Mutating a nanobody against a Brevibacterium death-on-curing toxin

The surface this nanobody covers is mostly helical, with a short strand and some loop residues alongside, and it mixes hydrophobic side chains with polar and charged ones. It belongs to a death-on-curing family toxin from a Brevibacterium type II toxin-antitoxin system.

Target sequence: MTIVYLGVEDVIRIHDSEERSGVRDRGILESAVEAPKGGFGGQEYYESLIEKAAALMRGLAQGHPFVDGNKRCAWLSAIVFLQLNDVSIVADQKIAAEFVEITVVKNRGSIAEIAGFLNRHQVLS

Starting nanobody (VHH): EVQLVESGGGLVQAGGSLRLSCVASGIEKLGPFMAWYRQPPGNERDWVATILGDVPFYADSVKGRFTVSRDNAKNTLYLQMNSLEPEDTATYYCWDEDRNIWGQGTLVTVSS

Predicted complex (target, then binder):
């Protein structure tokens, strides 16, 4: 089974669908996009799809690679990544936005916290 | 009070085509993140396609056969389904991510 990853251009298109403020730091953006594949010694840090989505969300939300719209882009990118890999997440938009703003960004949320949130809102296929 | 209403479902032979529509009732506009899901008889709901603004994404099982689009002037989301197979038989739902609301569904039956 091959995991379908988002590229930098995919994330930019997702961001631009709602926000036209542009990229603030390309290097941060590239690092966030590659985070789901991260690893050491030939082993990946994030083995599950949910953990990979959490890594992507955290990198975009905390890294702040765009001038504006980073939190929304982080959420949407994680959701699209999961959809491409047959995992559906359904959450109230206000609840999702508050989670990213408070837990992920303000409180420096861990992968475990983000993955837990995504798991709780997963709709089985 | 916003509701999504799907239409365009029906019975079609394998190889045929259908176009589904999803409109929002009232004065509300469809959100920027809209999706189609389907629920085959006796199974769970599966993701079909997403459109973010004008940028589409598709499940592998429908890529190349289905096209999602939107007409903002008509406040309508579309799903063009070509080369239909019996495995596409399902109730199709539209979903507005911003509001987390679902339509009531439209049934598509593909006969062999």
């Amino acid at each position: 089974m091959t995991i379908v990853y988002l590229g930098v251009e995919d994330v930019i298109r997702i961001h631009d669908s709602e926000e036209r403020s542009g990229v603030r730091d390309r290097g941060i953006l590239e690092s966030a996009v590659e985070a789901p594949k991260g690893g050491f010694g030939g082993q990946e840090y994030y083995e599950s799809l949910i953990e990979k989505a959490a890594a992507l969300m955290r990198g975009l939300a905390q890294g702040h690679p765009f001038v504006d719209g980073n939190k929304r882009c982080a959420w949407l990118s994680a959701i699209v990544f999961l959809q491409l890999n047959d995992v559906s997440i359904v959450a109230d938009q206000k609840i999702a936005a508050e989670f990213v703003e408070i837990t992920v960004v303000k409180n420096r949320g861990s992968i475990a916290e983000i993955a837990g949130f995504l798991n709780r809102h997963q709709v089985l296929s | 009070e916003v509701q999504l209403v799907e239409s365009g479902g029906g019975l079609v032979q394998a190889g045929g085509s259908l176009r589904l529509s999803c409109v929002a009732s009232g004065i509300e506009k469809l959100g920027p993140f809209m999706a189609w899901y389907r629920q085959p008889p006796g199974n769970e709901r599966d993701w079909v396609a997403t459109i973010l603004g004008d940028v589409p994404f598709y499940a592998d099982s429908v890529k190349g056969r289905f096209t999602v689009s939107r007409d903002n002037a008509k406040n309508t989301l579309y799903l063009q389904m070509n080369s239909l197979e019996p495995e596409d038989t399902a109730t199709y739902y539209c979903w507005d991510e911003d509001r987390n609301i679902w339509g009531q569904g439209t049934l598509v039956t593909v006969s062999s």

Every structure and outcome here is computed, not measured. Residues are numbered sequentially along each chain, not by an antibody scheme.

In the starting model, the binder's CDR1 loop lays Phe33 against target Leu76, Ile79 and Val80. From CDR2, Leu52, Val55 and Phe57 cover a patch that includes target Arg13, Ile14 and Leu84. In CDR3, Glu97 and Asp98 both form salt bridges with target Arg72. The framework also takes part, with Tyr37, Trp47 and Thr50 gathered around target Gln83. Each mutant is built on and compared with the reference, meaning the best design so far, beginning with this one.

Would Gly53Thr/Glu97Asp be a step backward for this binder?

Result: Yes, predicted binding worsens, and the reference stays. Binder Glu97 pairs with target Arg72 and hydrogen-bonds to Trp75, while Gly53 in CDR2 only grazes target Ser17. The mutant cannot be placed reliably on the target. The shorter aspartate may fall short of a partner, or threonine may strain a loop that relies on glycine's flexibility, but the two effects cannot be separated.

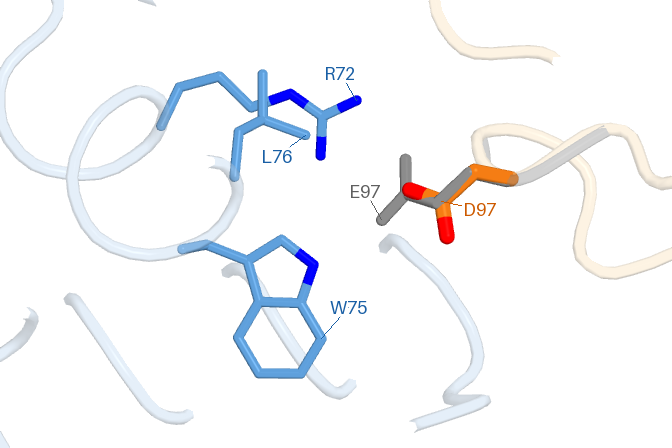
Glu97Asp, overlaid on the reference pose near target Arg72, Trp75 and Leu76, with the old side chain gray, the new one orange and target residues blue. Dashes in these pictures mark polar contacts in a single prediction; the text goes by what most predictions agree on, which may be fewer bonds.

Does Leu52Tyr weaken or strengthen binding to the target?

Result: It greatly weakens predicted binding and is dropped. Leu52 in CDR2 nestles among target Ile14, Ser17 and Leu76, and with tyrosine there no dependable complex emerges. A likely reading is that this space suits a compact aliphatic group and cannot take a long, rigid ring.

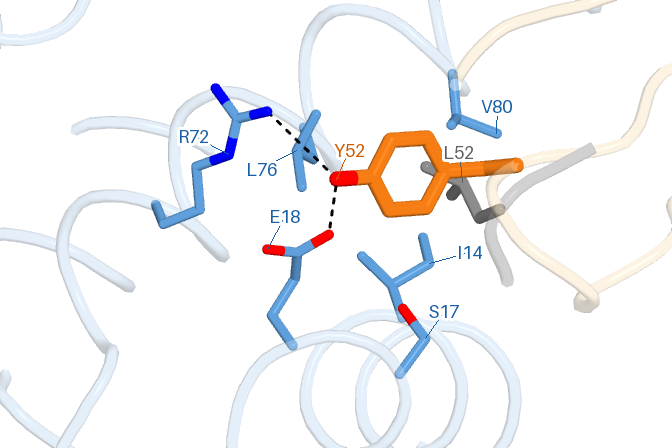
Leu52Tyr among target Ile14, Ser17, Glu18, Arg72, Leu76 and Val80.

Is it true or false that, with Val55Leu, the binder no longer binds as well as the reference?

Result: False; it is predicted to bind better, and this mutant becomes the reference. Val55 in CDR2 rests against target Arg13. Leucine keeps that contact and also reaches Ile14, so its extra carbon plausibly buries more hydrophobic surface. Elsewhere, binder Asp98 no longer sits close to the like-charged target Glu18, which may also help.

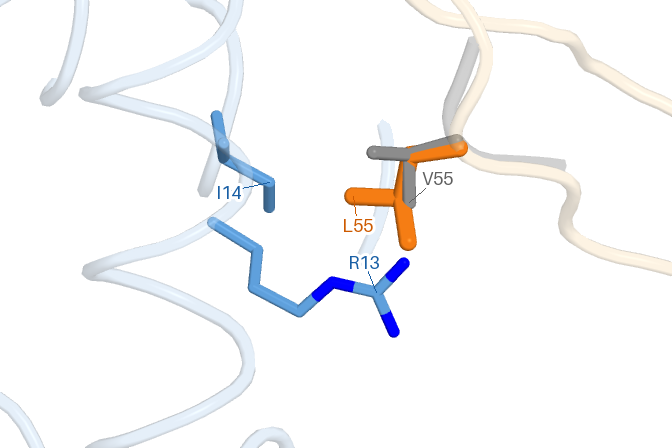
Val55Leu beside target Arg13 and Ile14.

With Leu52Asn/Tyr58Lys/Asp98Asn, would the binder hold the target more firmly?

Result: No, far less firmly in the prediction, so none of the three is kept. In the reference, binder Leu52 lies against target Ile14, Ser17 and Leu76, Tyr58 in CDR2 brushes target Leu84, and Asp98 pairs with target Arg72. The mutant has no trustworthy pose to inspect. A polar amide in the largely greasy site of residue 52 is a reasonable suspect, though the other mutations may contribute.

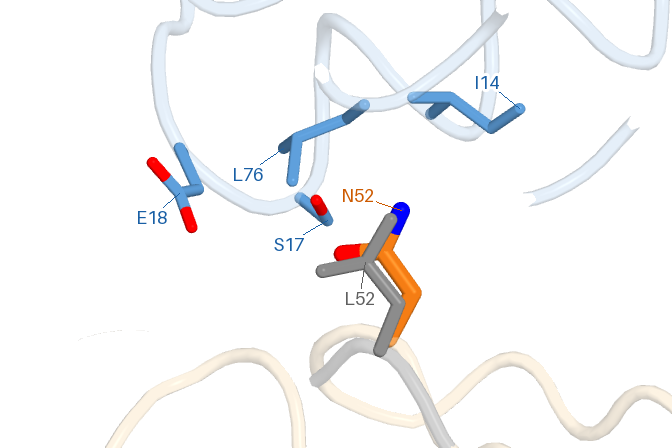
Leu52Asn, overlaid on the reference pose, with target Ile14, Ser17, Glu18 and Leu76.

Would you expect Phe33Leu/Asp98Lys to loosen this binder's hold?

Result: No, it tightens the modelled hold, and both mutations carry forward. Binder Phe33 touches target Leu76, Ile79, Val80 and Gln83 in the reference, whereas leucine meets only Leu76. Binder residue 98 gives up its salt bridge to target Arg72 and, as lysine, leans on Gln93. These thinner contacts do not readily explain the gain, and neither mutation can be credited alone. They do show that the ring and this salt bridge can be given up together.

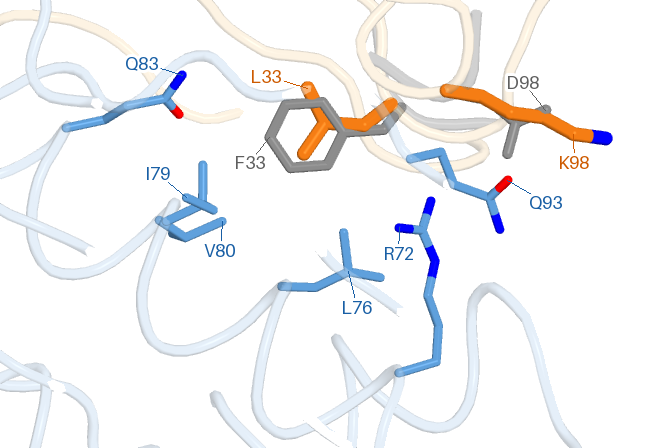
Phe33Leu/Asp98Lys with target Arg72, Leu76, Ile79, Val80, Gln83 and Gln93.

If Tyr58Ser were made, would binding to the target suffer?

Result: Yes, binding is expected to suffer, and tyrosine stays. Either side chain at this CDR2 position makes only glancing contact with target Leu84, so the interface offers no clear explanation. The ring may instead support the nanobody's own structure next to Phe57.

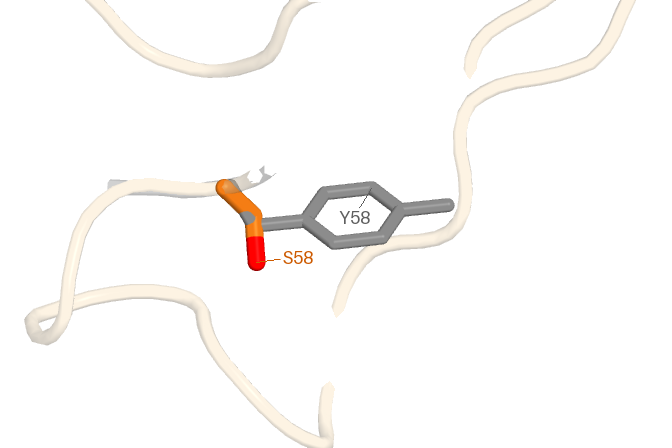
Tyr58Ser, with no target residue near enough to be drawn.

Would Leu52Ile be a step backward for this binder?

Result: No, it is a predicted step forward, and Ile52 enters the reference. Leucine touches target Ile14, Ser17 and Leu76, while isoleucine keeps Ile14 and exchanges the others for Val80. Binder Glu97 also gains contact with target Ile79. The two side chains are isomers, so the benefit probably comes from shape: branching nearer the backbone may fit this hydrophobic patch better.

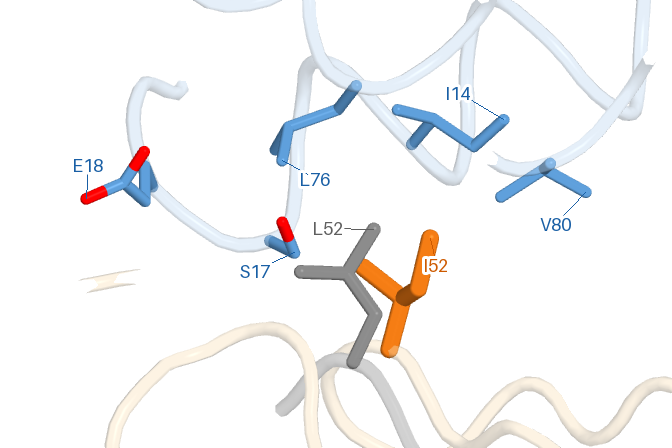
Leu52Ile among target Ile14, Ser17, Glu18, Leu76 and Val80.

Does Lys29Ile weaken or strengthen binding to the target?

Result: Neither; computed binding is about steady, and the reference keeps Lys29. This CDR1 position has no lasting contact with the target as lysine or as isoleucine, which is consistent with its tolerating a swap from charged to hydrophobic.

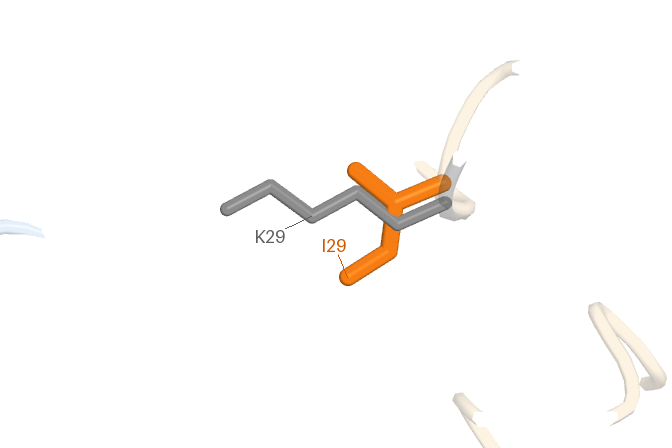
Lys29Ile, with no target residue within drawing range.

Is it true or false that, with Ile52Arg, the binder no longer binds as well as the reference?

Result: True, it is predicted to bind far less well, and Ile52 remains. Isoleucine sits against target Ile14 and Val80, but the arginine mutant finds no convincing placement. Burying a long, charged side chain between hydrophobic groups would be costly in both room and lost hydration.

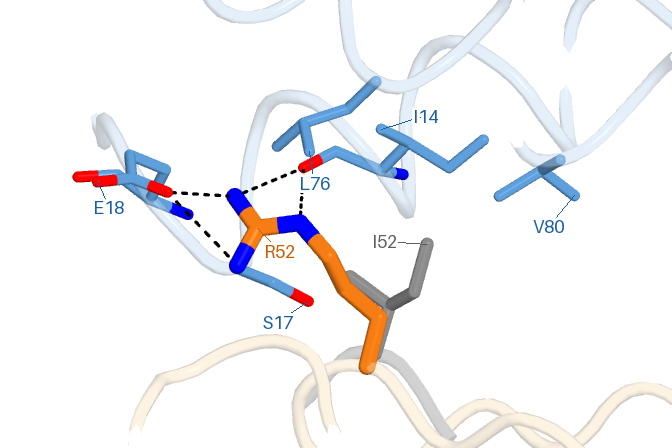
Ile52Arg with target Ile14, Ser17, Glu18, Leu76 and Val80.

With Gly53Ala/Leu55Phe/Glu97Asp, would the binder hold the target more firmly?

Result: No, much less firmly as modelled, and the mutant is set aside. Binder Leu55 touches only target Arg13 in the current reference, while phenylalanine spreads over Leu6, Asp10, Arg13, Ile14, Val80 and Leu84. Binder residue 53 moves from skimming target Ser17 to touching Ile14. Asp97 retains the salt bridge to target Arg72 but loses Trp75 and Ile79.

The whole binder shifts, gaining some contacts while framework Tyr37 loses its hydrogen bonds to target Gln83 and Ser88. No single mutation can be blamed, but extra contact in one place evidently need not make a better interface.

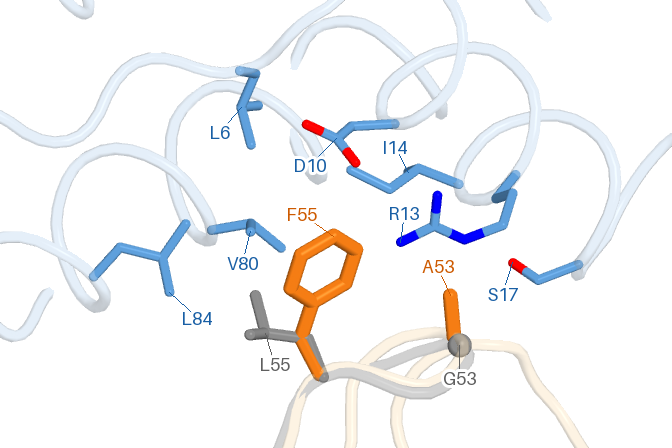
Gly53Ala/Leu55Phe, with the old binder overlaid on the new pose, near target Leu6, Asp10, Arg13, Ile14, Val80 and Leu84.

Would you expect Arg99Asp to loosen this binder's hold?

Result: Yes, the predicted hold loosens, so Arg99 is retained. Neither side chain at this CDR3 position engages the target consistently, and the contacts leave the loss unexplained. Reversing the charge might alter the loop's shape or its longer-range electrostatics.

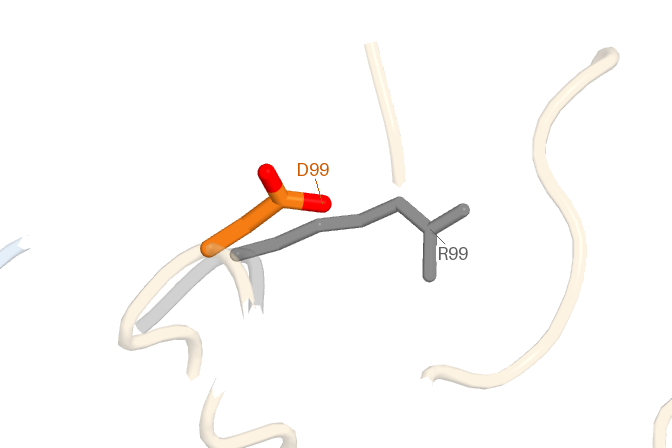
Arg99Asp, with no target residue close enough to show.

If Pro32His were made, would binding to the target suffer?

Result: No, it is predicted to hold roughly steady, and the reference is unchanged. Pro32 in CDR1 rests on target Glu18. Histidine keeps that contact and hydrogen-bonds to target Ser17, including its backbone. Elsewhere, binder Ile52 gains target Leu76 and Lys98 gains a backbone hydrogen bond to target Gln93, but Phe57 loses target Leu84 and Glu97 loses target Ile79. The gains and losses may simply cancel.

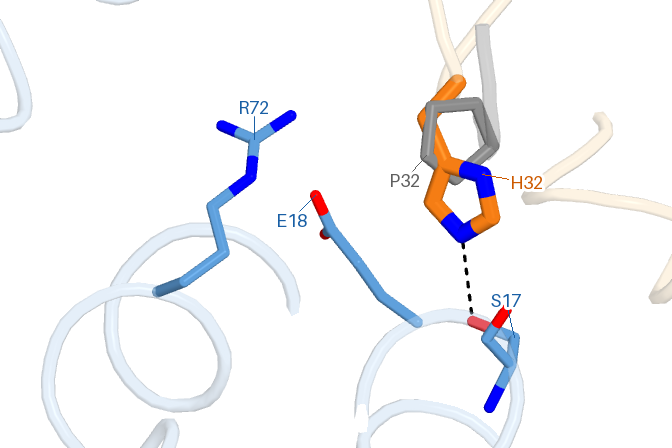
Pro32His near target Ser17, Glu18 and Arg72.

Would Leu55Val be a step backward for this binder?

Result: Yes, computed binding worsens, and leucine stays. Both side chains touch target Arg13, and the contact that disappears is a distant one, between binder Lys98 and target Gln93. The local contacts explain little, but leucine has now beaten valine here in two different backgrounds, suggesting that its longer reach is useful.

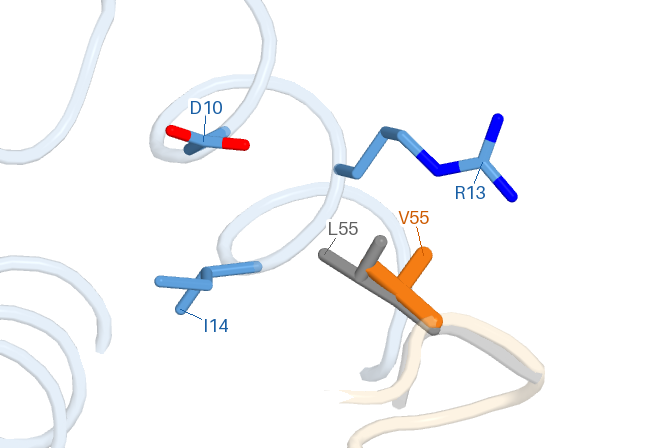
Leu55Val beside target Asp10, Arg13 and Ile14.

Does Leu33Tyr weaken or strengthen binding to the target?

Result: It sharply weakens predicted binding and is not kept. Leu33 in CDR1 lies against target Leu76, and the tyrosine mutant yields no reliable arrangement. Ring size alone is an unlikely cause, since phenylalanine fits here in the starting design. The added hydroxyl may be too much to accommodate, or may be buried without a hydrogen-bond partner.

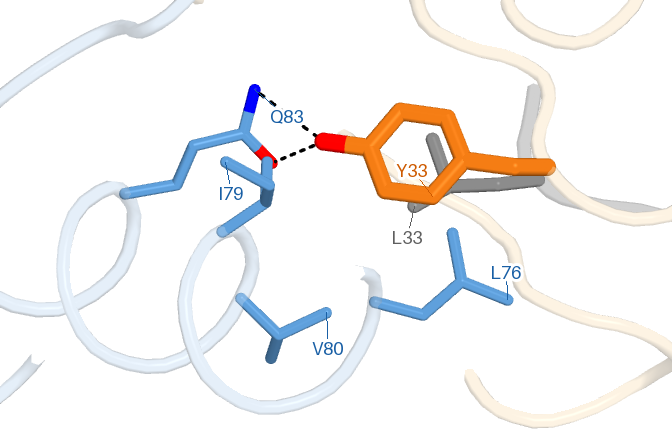
Leu33Tyr with target Leu76, Ile79, Val80 and Gln83.

Is it true or false that, with Leu33Gln/Phe57Ile, the binder no longer binds as well as the reference?

Result: True, it binds far less well in the model, and both mutations are discarded. Binder Leu33 covers target Leu76, and Phe57 covers target Val80 and Leu84, but neither replacement keeps a stable contact. The pose shifts, and binder Tyr37 loses its hydrogen bond to target Gln83, while Trp47 and Ile52 part from target Leu84 and Ile14. Making one hydrophobic side chain polar and shrinking another probably undermines the shared patch, though their separate roles are unknown.

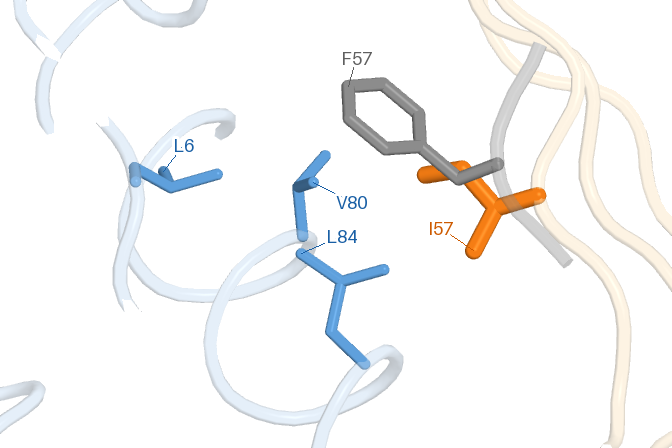
Phe57Ile near target Leu6, Val80 and Leu84.

With Pro32Asn/Ile52Val/Pro56Thr, would the binder hold the target more firmly?

Result: Yes, more firmly by prediction, and all three mutations are adopted. Where binder Pro32 only leans on target Glu18, asparagine hydrogen-bonds to both Ser17 and Glu18. Val52 keeps target Ile14 but lets go of Val80, and residue 56 in CDR2 has no persistent target contact before or after. Binder Phe57, Trp95 and Glu97 pick up target Leu6, Ile79 and Leu76, respectively, while Lys98 leaves target Gln93. The new hydrogen bonds may help, but histidine also formed some without a net gain, so the credit belongs to the combination.

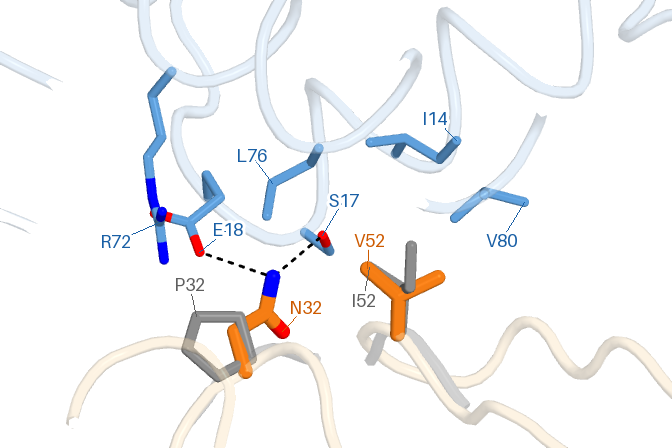
Pro32Asn/Ile52Val with target Ile14, Ser17, Glu18, Arg72, Leu76 and Val80.

This last mutant is the best design overall, carrying Pro32Asn/Phe33Leu/Leu52Val/Val55Leu/Pro56Thr/Asp98Lys. It is predicted to bind far better than the starting nanobody, and its interface is modelled with confidence.

Final sequence: EVQLVESGGGLVQAGGSLRLSCVASGIEKLGNLMAWYRQPPGNERDWVATIVGDLTFYADSVKGRFTVSRDNAKNTLYLQMNSLEPEDTATYYCWDEKRNIWGQGTLVTVSS

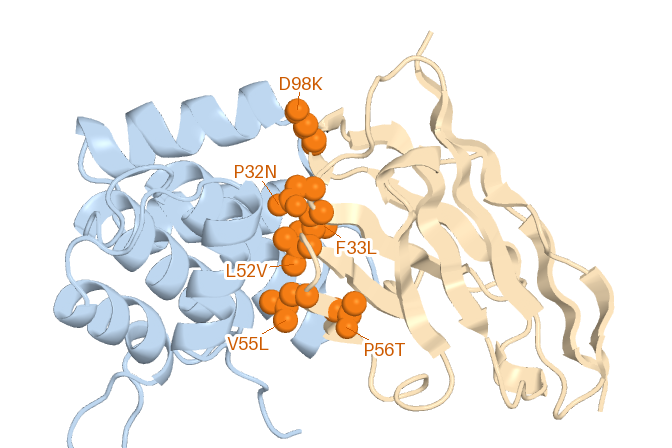
The whole final complex, with the target pale blue, the binder pale orange and the side chains that differ from the start as orange spheres.

Against this target, the predictions favor well-fitted hydrophobic side chains over Ile14, Leu76, Val80 and Leu84. Binder position 52 does best with a compact aliphatic residue: isoleucine improves on leucine, and valine works in combination. Leucine suits position 33 and is preferred to valine at 55, beside target Arg13. Phe57 and Trp47 complete the cover.

Around that patch, the favored design supplies polar partners. Binder Asn32 meets target Ser17 and Glu18, Asp54 pairs with target Arg13, and Glu97 links target Arg72 and Trp75. Framework Tyr37 and CDR2 Thr50 hydrogen-bond to target Gln83, while Trp95 and Asn100 extend the interface toward target Val90 and Asp92. Their value is inferred from the modelled contacts, since none is isolated by a single mutation.

The predictions argue against tyrosine at binder positions 33 and 52, arginine at 52, and the Tyr58Ser and Arg99Asp mutations, even though those last two positions have little or no target contact. Polar amides at 33 or 52 and aspartate at 97 also deserve caution, although they lose only in combinations. Above all, the favored changes refine the fit while keeping the framework's hold on target Gln83 and Ser88.